The target is the 50S ribosomal protein L7ae-like protein from Clostridia: MLDELKNGRKTVGIKQSLKAVEAGTARLLFIAKDADEKVVGNLKVLAQNSSIEIVYVDTMKQLGKACGIEVGASAACLLK

The starting binder is an antibody Fv: VH: EVQLVQSGAEVKKPGSSVKVSCKASGGSFNLNLYSWVRQAPGQGLEWMGAILLIFDLTNYAQKFQGRVTITADESTSTAYMELSSLRSEDTAVYYCARRNLLRPSPDYWGQGTLVTVSS VL: NFMLTQPHSVSESPGKTVTISCTRSSGSIGRNYVQWYQQRPGSAPTTVIYENNKRPSGVPDRFSGSIDSSSNSASLTISGLKTEDEADYYCQSYAGNVMKAVFGGGTKLTVL

Predicted complex (target, then binder):
């Protein structure tokens, strides 16, 4: 099956994902459950205030792999 | 346009299990969320659980935890819901719904599968 | 978790406008998107509104959805009522995660 998250219009990582949410260009937010709350906490709050849909993924490793990177990712977004 | 076709009606005895299938045709095979919802006679819609296959991620309503298993097969575009330890209260129409998460999109619903649990 | 409360029934005459409410018991209605489903007798549900106010292709523009933060509710409005609109209507939202849905109890719309 084609993995659309690997090839889709996206951001990967907390900094790029936060910028996309702030700019109103984020549509769907993925957050790893095993990410440090200090890292993802502000992003969660901002996303809740923006009515952006969220998927909580079990691990940073799974999220990184789905995004096509060889390291874990704490967050990622699909863009509008 | 997405069409969801579910397996046929079933009559089951108490204590047995049922497995309902939901095959998607049309549309793209992207980030697909499959949800299972049932409706007892004369009652409203009751969410049972969902699967997001790309992450092998499932979530079940607390009421069904331990009795429900939701799976999917990417190669056939088919989702499955299995409910075990059936009771007469499980008599309902079981619906699947599918939503592509890649873009803003509505849920599309299957035609429903009647499961009757009687002795 | 929260509940979504709908009136049990509403009725209105052909050509008129009806509004069906969906009130969230805790947390803001605006925090999570609201969908609306139509279910005609003997049929599967179909989506008439998604993401608060968007219409799927093929749904007439006389169906509209809205959010009201002051009453903490969503509304489905159907203008120019037709007898074919007679159905049950359900609102649905998410409990902080798209993998966790909450449904309203449903509203029977009668078109007199």
């Amino acid at each position: 099956m084609l993995d659309e998250l690997k090839n889709g219009r996206k951001t990967v990582g907390i900094k790029q994902s936060l910028k996309a949410v702030e700019a109103g260009t984020a549509r769907l937010l993925f957050i790893a459950k095993d990410a440090d709350e200090k890292v993802v906490g502000n992003l969660k709050v901002l996303a809740q205030n923006s009515s952006i849909e969220i998927v909580y993924v079990d691990t940073m490793k799974q999220l990184g792999k789905a995004c096509g990177i060889e390291v874990g990712a704490s967050a990622a977004c699909l863009l509008k | 346009e997405v069409q969801l076709v579910q397996s046929g009606a079933e009559v089951k005895k108490p204590g047995s299990s049922v497995k309902v299938s939901c095959k998607a045709s049309g549309g793209s095979f992207n980030l697909n969320l499959y949800s299972w919802v049932r409706q007892a006679p004369g009652q409203g819609l009751e969410w049972m659980g969902a699967i997001l296959l790309i992450f092998d991620l499932t979530n079940y309503a607390q009421k069904f935890q331990g009795r429900v298993t939701i799976t999917a097969d990417e190669s056939t575009s088919t989702a499955y819901m299995e409910l075990s330890s059936l009771r007469s209260e499980d008599t309902a129409v079981y619906y699947c719904a599918r939503r592509n998460l890649l873009r803003p999109s509505p849920d599309y619903w299957g035609q429903g599968t009647l499961v009757t649990v009687s002795s | 978790n929260f509940m979504l409360t709908q009136p049990h029934s509403v009725s209105e005459s052909p050509g008129k406008t009806v509004t069906i409410s969906c009130t969230r018991s805790s947390g803001s209605i605006g925090r999570n998107y609201v969908q609306w489903y139509q279910q005609r007798p003997g049929s599967a549900p179909t989506t008439v509104i998604y993401e608060n106010n968007k219409r799927p292709s093929g749904v007439p523009d006389r169906f509209s959805g809205s959010i009201d933060s002051s009453s903490n509710s969503a509304s489905l409005t159907i203008s120019g009522l037709k007898t074919e609109d007679e159905a049950d209507y359900y609102c649905q939202s998410y409990a902080g995660n798209v993998m966790k849905a909450v449904f309203g109890g449903g509203t029977k719309l009668t078109v007199l």

H: and L: mark the binder's heavy and light chains, and unprefixed residues are the target's. Numbering is sequential along each chain.

The site includes hydrophobic strand residues (Leu28, Phe30, Val55, Val57 and Leu78), the charged Arg27 and Glu53, a helix bearing Gln62, Leu63 and Ala66, and the N-terminal stretch from Met1 to Leu5. Each mutant is compared with the parent sequence, the best design so far. All structures and binding outcomes here are computed, and none has been measured.

## H:Arg99

H:Arg99, in CDR-H3, forms a salt bridge with Glu53. If you try H:p.Arg99Asn, what do you anticipate for binding?

Essentially no predicted change, so the parent sequence stays. The asparagine makes no lasting contact, but L:Asn32 and L:Tyr33 gain hydrogen bonds to Glu53, which may compensate.

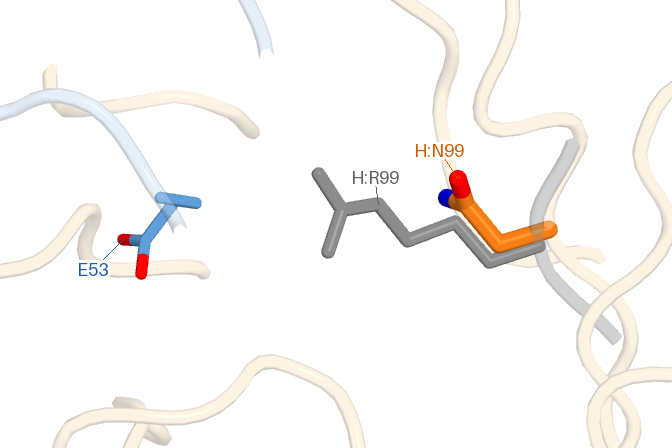
H:p.Arg99Asn beside Glu53, with the old side chain gray, the new one orange and the target's residues blue. These views use one predicted model apiece and draw its polar contacts as dashes; the discussion ignores those that don't recur across predictions.

## H:Leu102 and CDR-L3

H:Leu102 touches Glu4, Arg27 and Leu78, L:Asn97 touches Tyr56, and L:Val98 meets Glu53 and Ile54. Up, down or flat: where do H:p.Leu102Arg, L:p.Asn97Leu and L:p.Val98Glu together send binding?

Far down, in the prediction, with no reliable placement of the binder. Crowding at H:102 or repulsion between L:Glu98 and Glu53 could contribute, but neither is isolated.

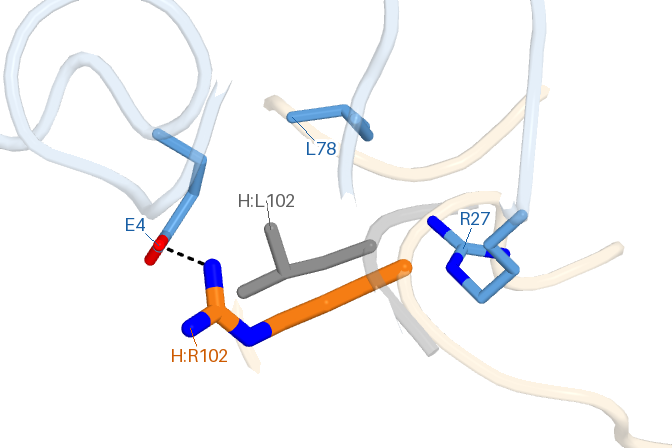
H:p.Leu102Arg with Glu4, Arg27 and Leu78.

## CDR-H3 and L:Tyr33

H:Arg103 grazes Arg27, H:Pro104 rests against it, and L:Tyr33 lies on Ser51 and Glu53. What's the likely effect of combining H:p.Arg103Glu, H:p.Pro104Asp and L:p.Tyr33Asn?

Likely no real change in modelled binding, and the parent sequence stands. H:Glu103 still only grazes Arg27, H:Asp104 loses contact, and the H:Arg99 salt bridge goes. A backbone hydrogen bond between L:Asn33 and Glu53, plus new packing at Met1 and Gln62, may offset this.

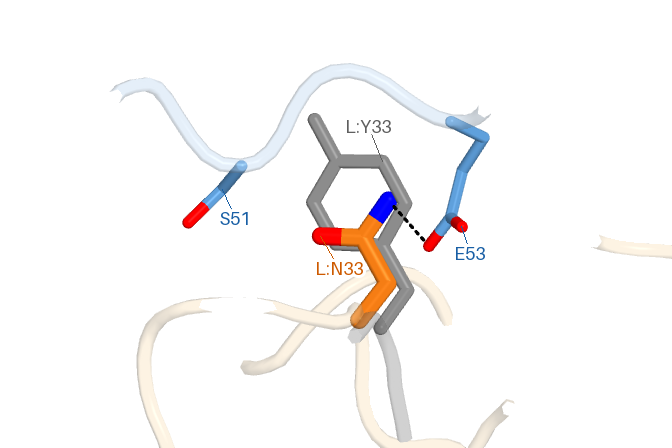
L:p.Tyr33Asn with Ser51 and Glu53.

## H:Leu102 alone

H:Leu102 sits against Glu4 and Leu78 and makes a backbone hydrogen bond with Arg27. Is binding preserved, improved or reduced following H:p.Leu102Ala?

Greatly improved, by prediction, and this mutant becomes the parent sequence. Alanine keeps only the Glu4 contact, but in CDR-H1, H:Ser28 and H:Asn30 now bond backbone to backbone with Leu2. The smaller side chain probably lets the target's N-terminus settle against that loop.

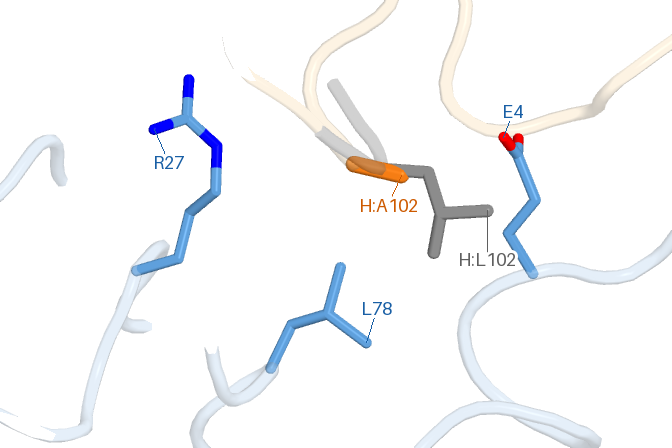
H:p.Leu102Ala with Glu4, Arg27 and Leu78.

## A ring at H:102

H:Ala102 touches just Glu4. Would you keep H:p.Ala102Phe or drop it?

Drop it, because predicted binding suffers badly. No dependable pose emerges, which fits the idea that this position has little room.

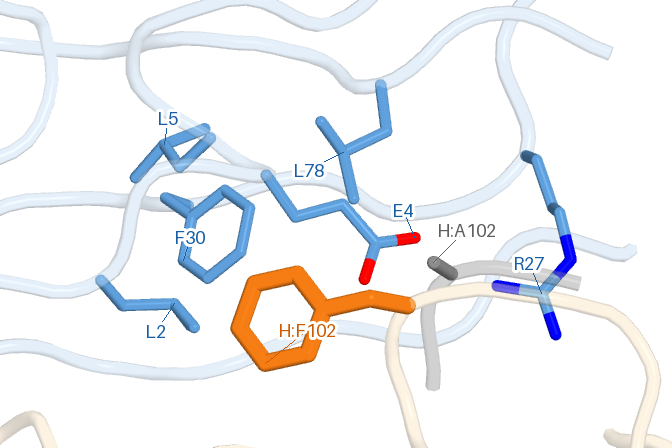
H:p.Ala102Phe among Glu4, Leu5, Arg27, Phe30 and Leu78.

## H:Phe55

In CDR-H2, H:Phe55 nestles among Phe30, Val57, Gln62, Leu63 and Ala66. Could you tell me whether H:p.Phe55Tyr loses or gains affinity?

It loses a great deal of predicted affinity, and its pose is uncertain. Tyrosine adds only a hydroxyl, but this mostly nonpolar pocket may offer it neither space nor a suitable partner.

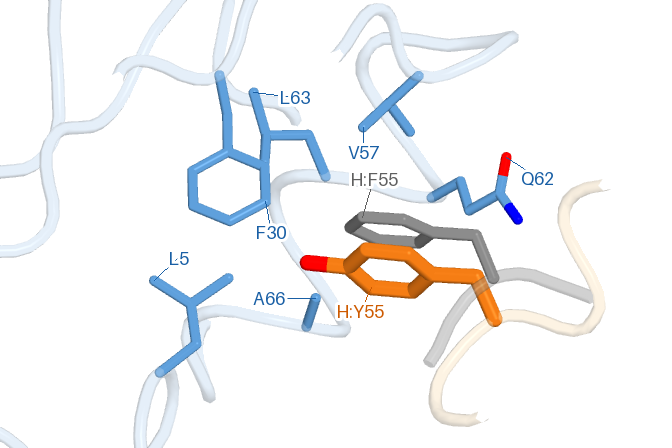
H:p.Phe55Tyr among Phe30, Val57, Gln62, Leu63 and Ala66.

## Around Glu53

H:Arg99 pairs with Glu53 and L:Glu51 with Arg27, each also near a like charge, while L:Tyr33 leans on Glu53. What do you anticipate from H:p.Arg99Thr, L:p.Tyr33His and L:p.Glu51Trp together?

A steep decline in computed binding. L:His33 makes a backbone hydrogen bond with Glu53 and L:Trp51 lies against Arg27, but both salt bridges vanish, as do CDR-H1 contacts with Glu4. These losses plausibly dominate, though no single substitution can be blamed.

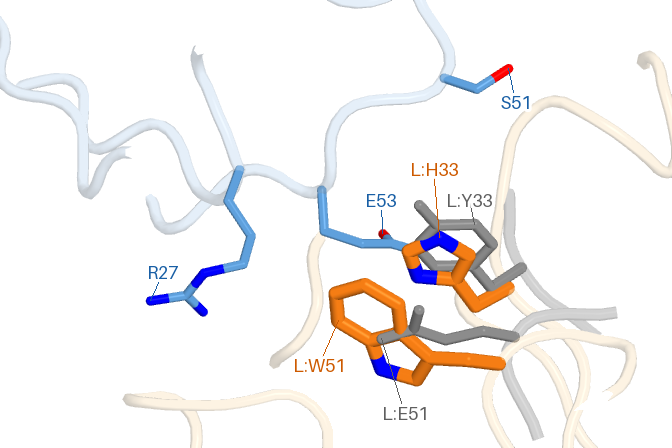
L:p.Tyr33His and L:p.Glu51Trp with Arg27, Ser51 and Glu53.

## H:Phe29

H:Phe29, in CDR-H1, presses against Leu2 and Glu4. Up, down or flat for H:p.Phe29Ser?

Up, in the prediction, and serine joins the parent sequence. It still touches Glu4 and now hydrogen-bonds to it, although H:Leu31 loses a backbone bond and H:Phe55 some packing. A small hydrogen-bond donor seems to suit this acidic neighbour better than a ring.

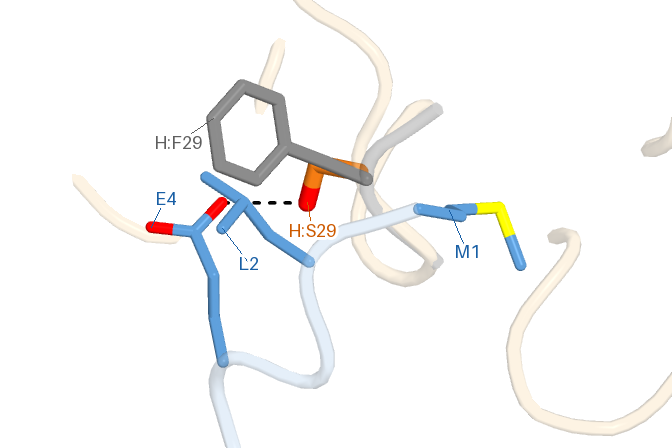
H:p.Phe29Ser with Met1, Leu2 and Glu4.

## A charge at H:102

H:Ala102 still rests on Glu4. What's the likely effect of H:p.Ala102Glu?

Likely a large loss in modelled binding. Glutamate keeps that contact and adds a backbone hydrogen bond with Arg27, but CDR-H1 loses contacts with Met1, Asp3 and Glu4. Extra bulk and a like charge beside Glu4 probably unsettle the N-terminus.

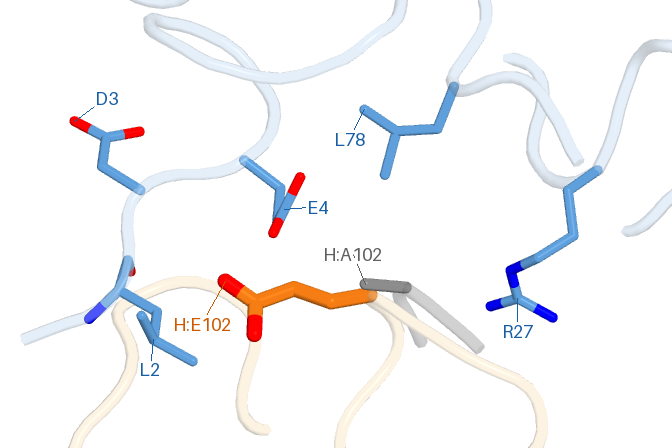
H:p.Ala102Glu with Asp3, Glu4, Arg27 and Leu78.

## H:Leu101

H:Leu101 lies against Leu28. Is binding preserved, improved or reduced following H:p.Leu101Ile?

Reduced, according to the prediction. Isoleucine still meets Leu28, and H:Arg103 even gains a backbone hydrogen bond with Arg27, so the contacts don't explain the loss.

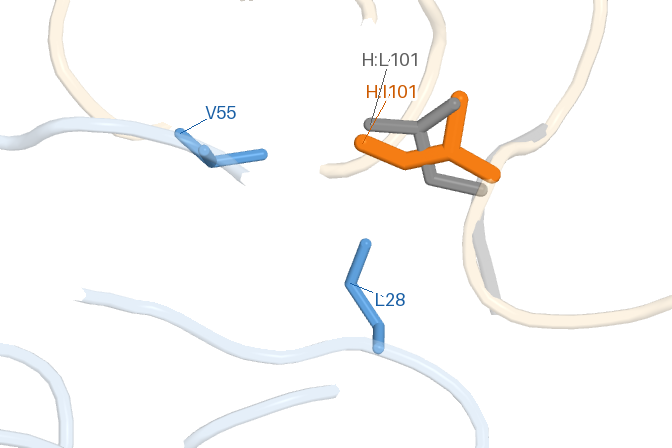
H:p.Leu101Ile with Leu28 and Val55.

## H:Ser29 and CDR-H3

H:Ser29 bonds to Glu4, H:Arg99 pairs with Glu53, and H:Pro104 touches Arg27. Would you keep or drop a mutant with H:p.Ser29Arg, H:p.Arg99Pro and H:p.Pro104Leu?

Drop it: expected binding falls sharply, and the binder cannot be placed with confidence. Arginine may crowd the N-terminus, or the relocated proline may reshape CDR-H3, but the effects cannot be separated.

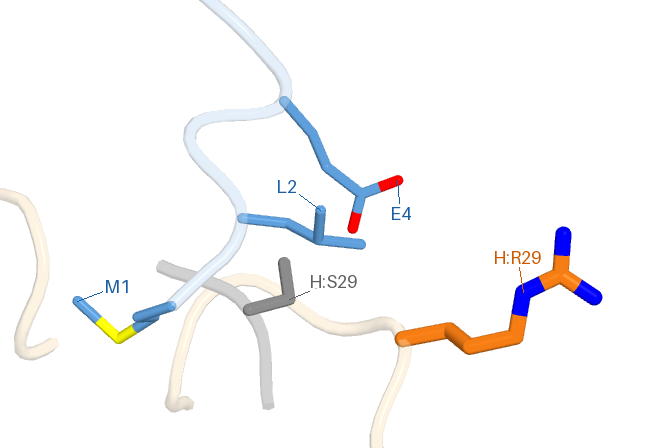
H:p.Ser29Arg, laid onto the parent's pose, with Met1, Leu2 and Glu4.

## H:Asn30, H:Leu52 and L:Tyr33

H:Asn30 engages Met1 through Glu4, H:Leu52 touches Val55, and L:Tyr33 covers Ser51 and Glu53. Can you tell me whether H:p.Asn30His, H:p.Leu52Asn and L:p.Tyr33Lys together lose or gain affinity?

They lose heavily in predicted affinity, leaving no trustworthy pose. Polar asparagine facing the nonpolar Val55 is one possible cause among several.

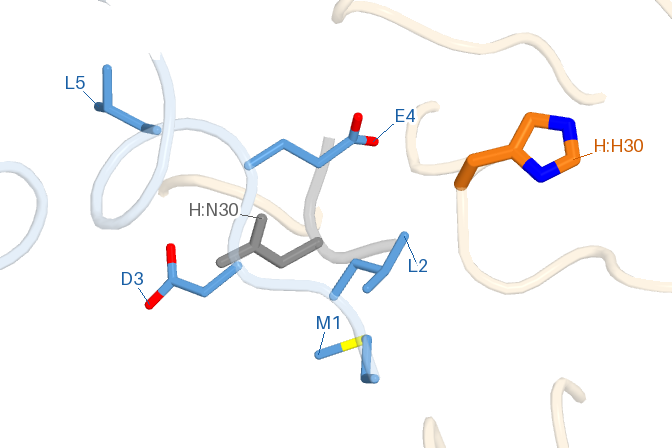
H:p.Asn30His, laid onto the parent's pose, with Met1 through Leu5.

## H:Leu52 alone

If you try H:p.Leu52Ala, shortening the CDR-H2 side chain that touches Val55, what do you anticipate?

A large predicted decline. Alanine no longer holds any steady contact with the target, and nothing else is lost, which suggests that covering Val55 matters a great deal.

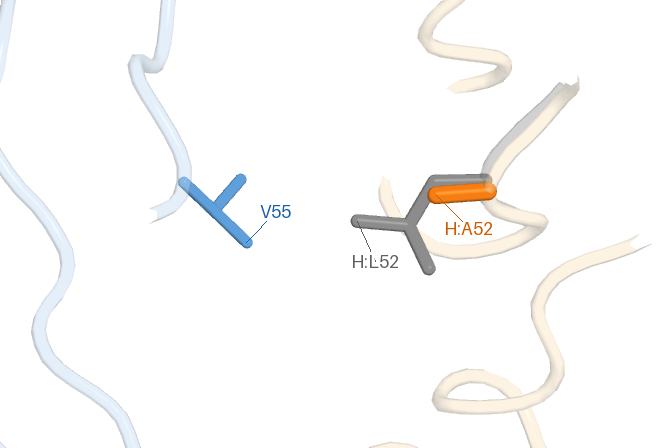
H:p.Leu52Ala with Val55.

## CDR-H1 and H:Phe55

H:Asn30 holds the N-terminus, H:Leu31 touches Glu4 and Phe30, and H:Phe55 meets Phe30, Val57 and Ala66. Up, down or flat for H:p.Asn30Pro, H:p.Leu31Ile and H:p.Phe55His together?

Far down, as computed, with no reliable structure. Proline lacks the backbone NH that could bond with Leu2, and histidine brings polarity to a nonpolar pocket. Either might hurt, as might the isoleucine.

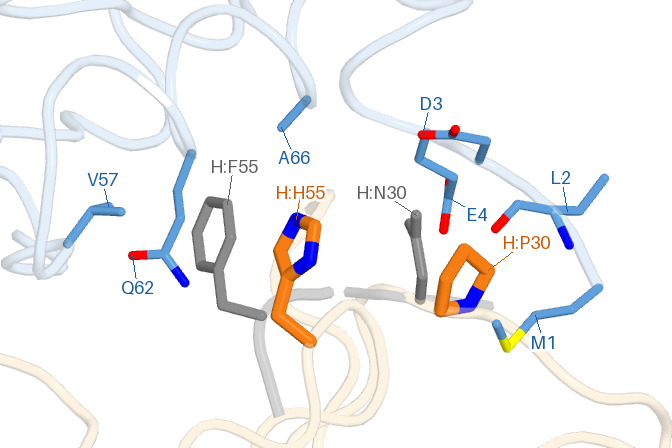
H:p.Phe55His and H:p.Asn30Pro, laid onto the parent's pose, with Met1 through Glu4, Val57, Gln62 and Ala66.

## H:Asn30 alone

H:Asn30 touches Met1, pairs with Leu2's backbone, and hydrogen-bonds to Asp3 and Glu4's backbone. What's the likely effect of H:p.Asn30Ser?

Likely no real change in predicted binding, so asparagine stays. Serine keeps the Leu2 and Asp3 bonds and adds another to Leu2's backbone. That apparently suffices, even though H:Arg103 loses its salt bridge with Glu4.

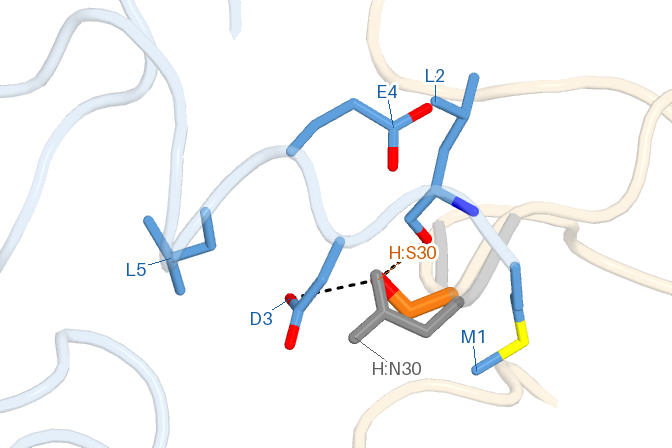
H:p.Asn30Ser with Met1 through Leu5.

## A ring at H:101

Return to H:Leu101, resting on Leu28. Is binding preserved, improved or reduced following H:p.Leu101Tyr?

Greatly reduced, in the model. Tyrosine keeps the Leu28 contact and gains a backbone hydrogen bond with Arg27, but H:Arg99 loses its bridge to Glu53. Since isoleucine also falls short, leucine's particular shape may be what fits here.

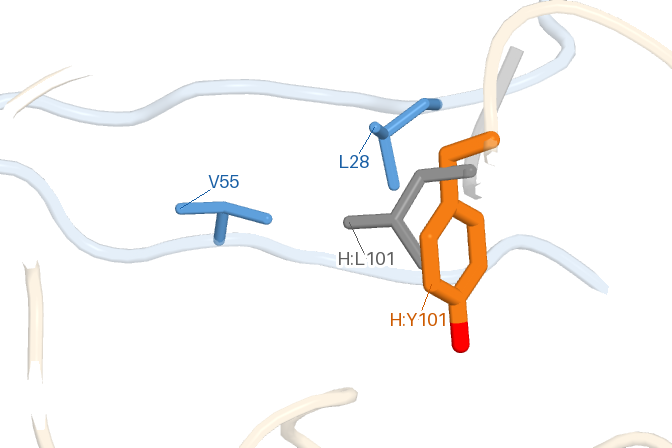
H:p.Leu101Tyr with Leu28 and Val55.

## Valine at H:30

H:p.Asn30Val removes the amide that hydrogen-bonds to Asp3 and Glu4's backbone. Would you keep it or drop it?

Either way, since predicted binding hardly shifts, and the parent sequence stays. Valine still touches Met1 and Asp3 and pairs with Leu2's backbone. Asparagine, serine and valine all share that pairing, so it probably matters more than the side chain.

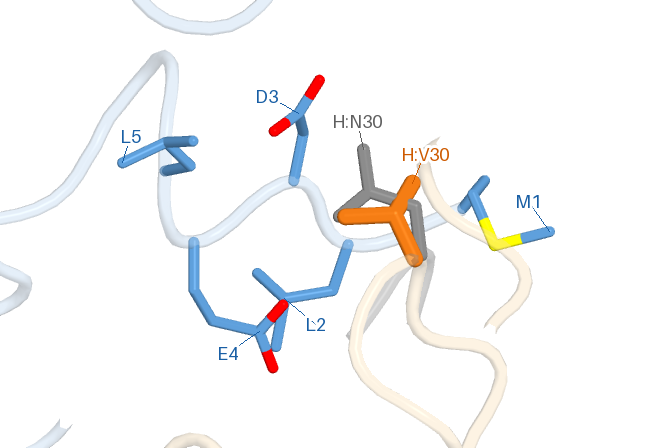
H:p.Asn30Val with Met1 through Leu5.

## H:Ile54 and the light chain

H:Ile54 touches Leu5, L:Arg31 touches Gln48, and L:Asn97 touches Tyr56. Could you tell me whether H:p.Ile54Leu, L:p.Arg31Phe and L:p.Asn97Ser together lose or gain affinity?

They gain predicted affinity and are carried forward. Each keeps its old contact, while H:Leu54 also reaches Phe30, L:Ser97 hydrogen-bonds to the backbone of the target's Ile54, and H:Phe55 regains Gln62 and Leu63. Fuller packing and the added bond may both help, but the credit belongs to the set.

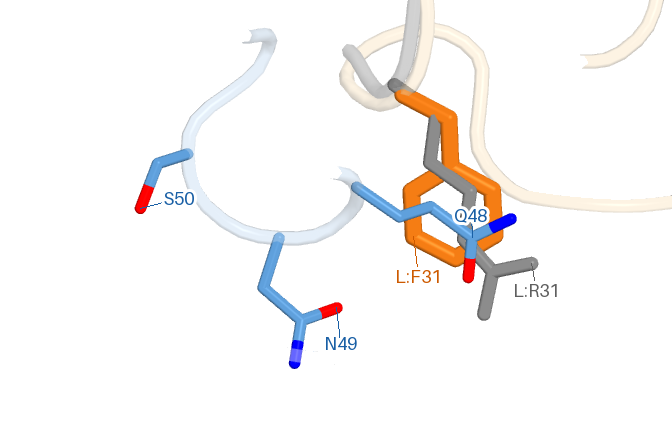
L:p.Arg31Phe with Gln48, Asn49 and Ser50.

## What the target wants

The best design carries H:p.Phe29Ser, H:p.Ile54Leu, H:p.Leu102Ala, L:p.Arg31Phe and L:p.Asn97Ser. Its interface is confidently modelled, and its predicted binding is far better than the starting binder's.

Its sequence is: VH: EVQLVQSGAEVKKPGSSVKVSCKASGGSSNLNLYSWVRQAPGQGLEWMGAILLLFDLTNYAQKFQGRVTITADESTSTAYMELSSLRSEDTAVYYCARRNLARPSPDYWGQGTLVTVSS VL: NFMLTQPHSVSESPGKTVTISCTRSSGSIGFNYVQWYQQRPGSAPTTVIYENNKRPSGVPDRFSGSIDSSSNSASLTISGLKTEDEADYYCQSYAGSVMKAVFGGGTKLTVL

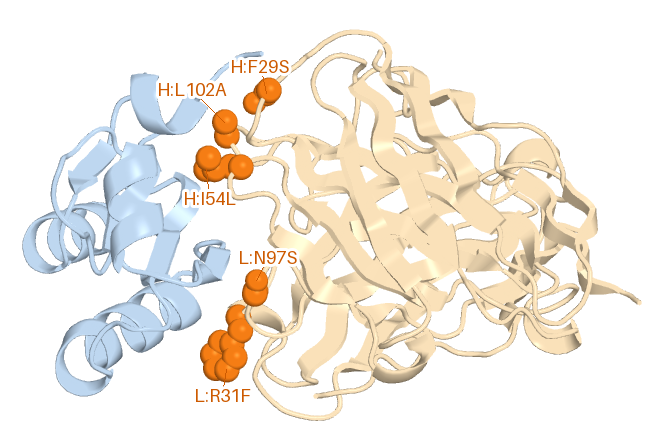
The whole complex, with the target pale blue, the binder pale orange and side chains that differ from the start as orange spheres.

At the target's N-terminus, the predictions favor small side chains: alanine at H:102 and a serine at H:29 that bonds to Glu4. H:30 accepts asparagine, serine or valine, all of which preserve backbone pairing with Leu2.

Over the hydrophobic strands, they favor closely fitting nonpolar residues: H:Leu52 on Val55, H:Leu101 on Leu28, and H:Phe55 between strands and helix. H:Leu54, L:Phe31 and L:Ser97 are favored as a group. The charged edge looks more forgiving, since H:Arg99 is replaceable by asparagine in the starting binder, although changing H:99, L:33 and L:51 together fares poorly in the combination tried.

The predictions argue against bulk or negative charge at H:102, a hydroxyl on H:Phe55, truncation of H:Leu52, and reshaping H:Leu101, even to isoleucine.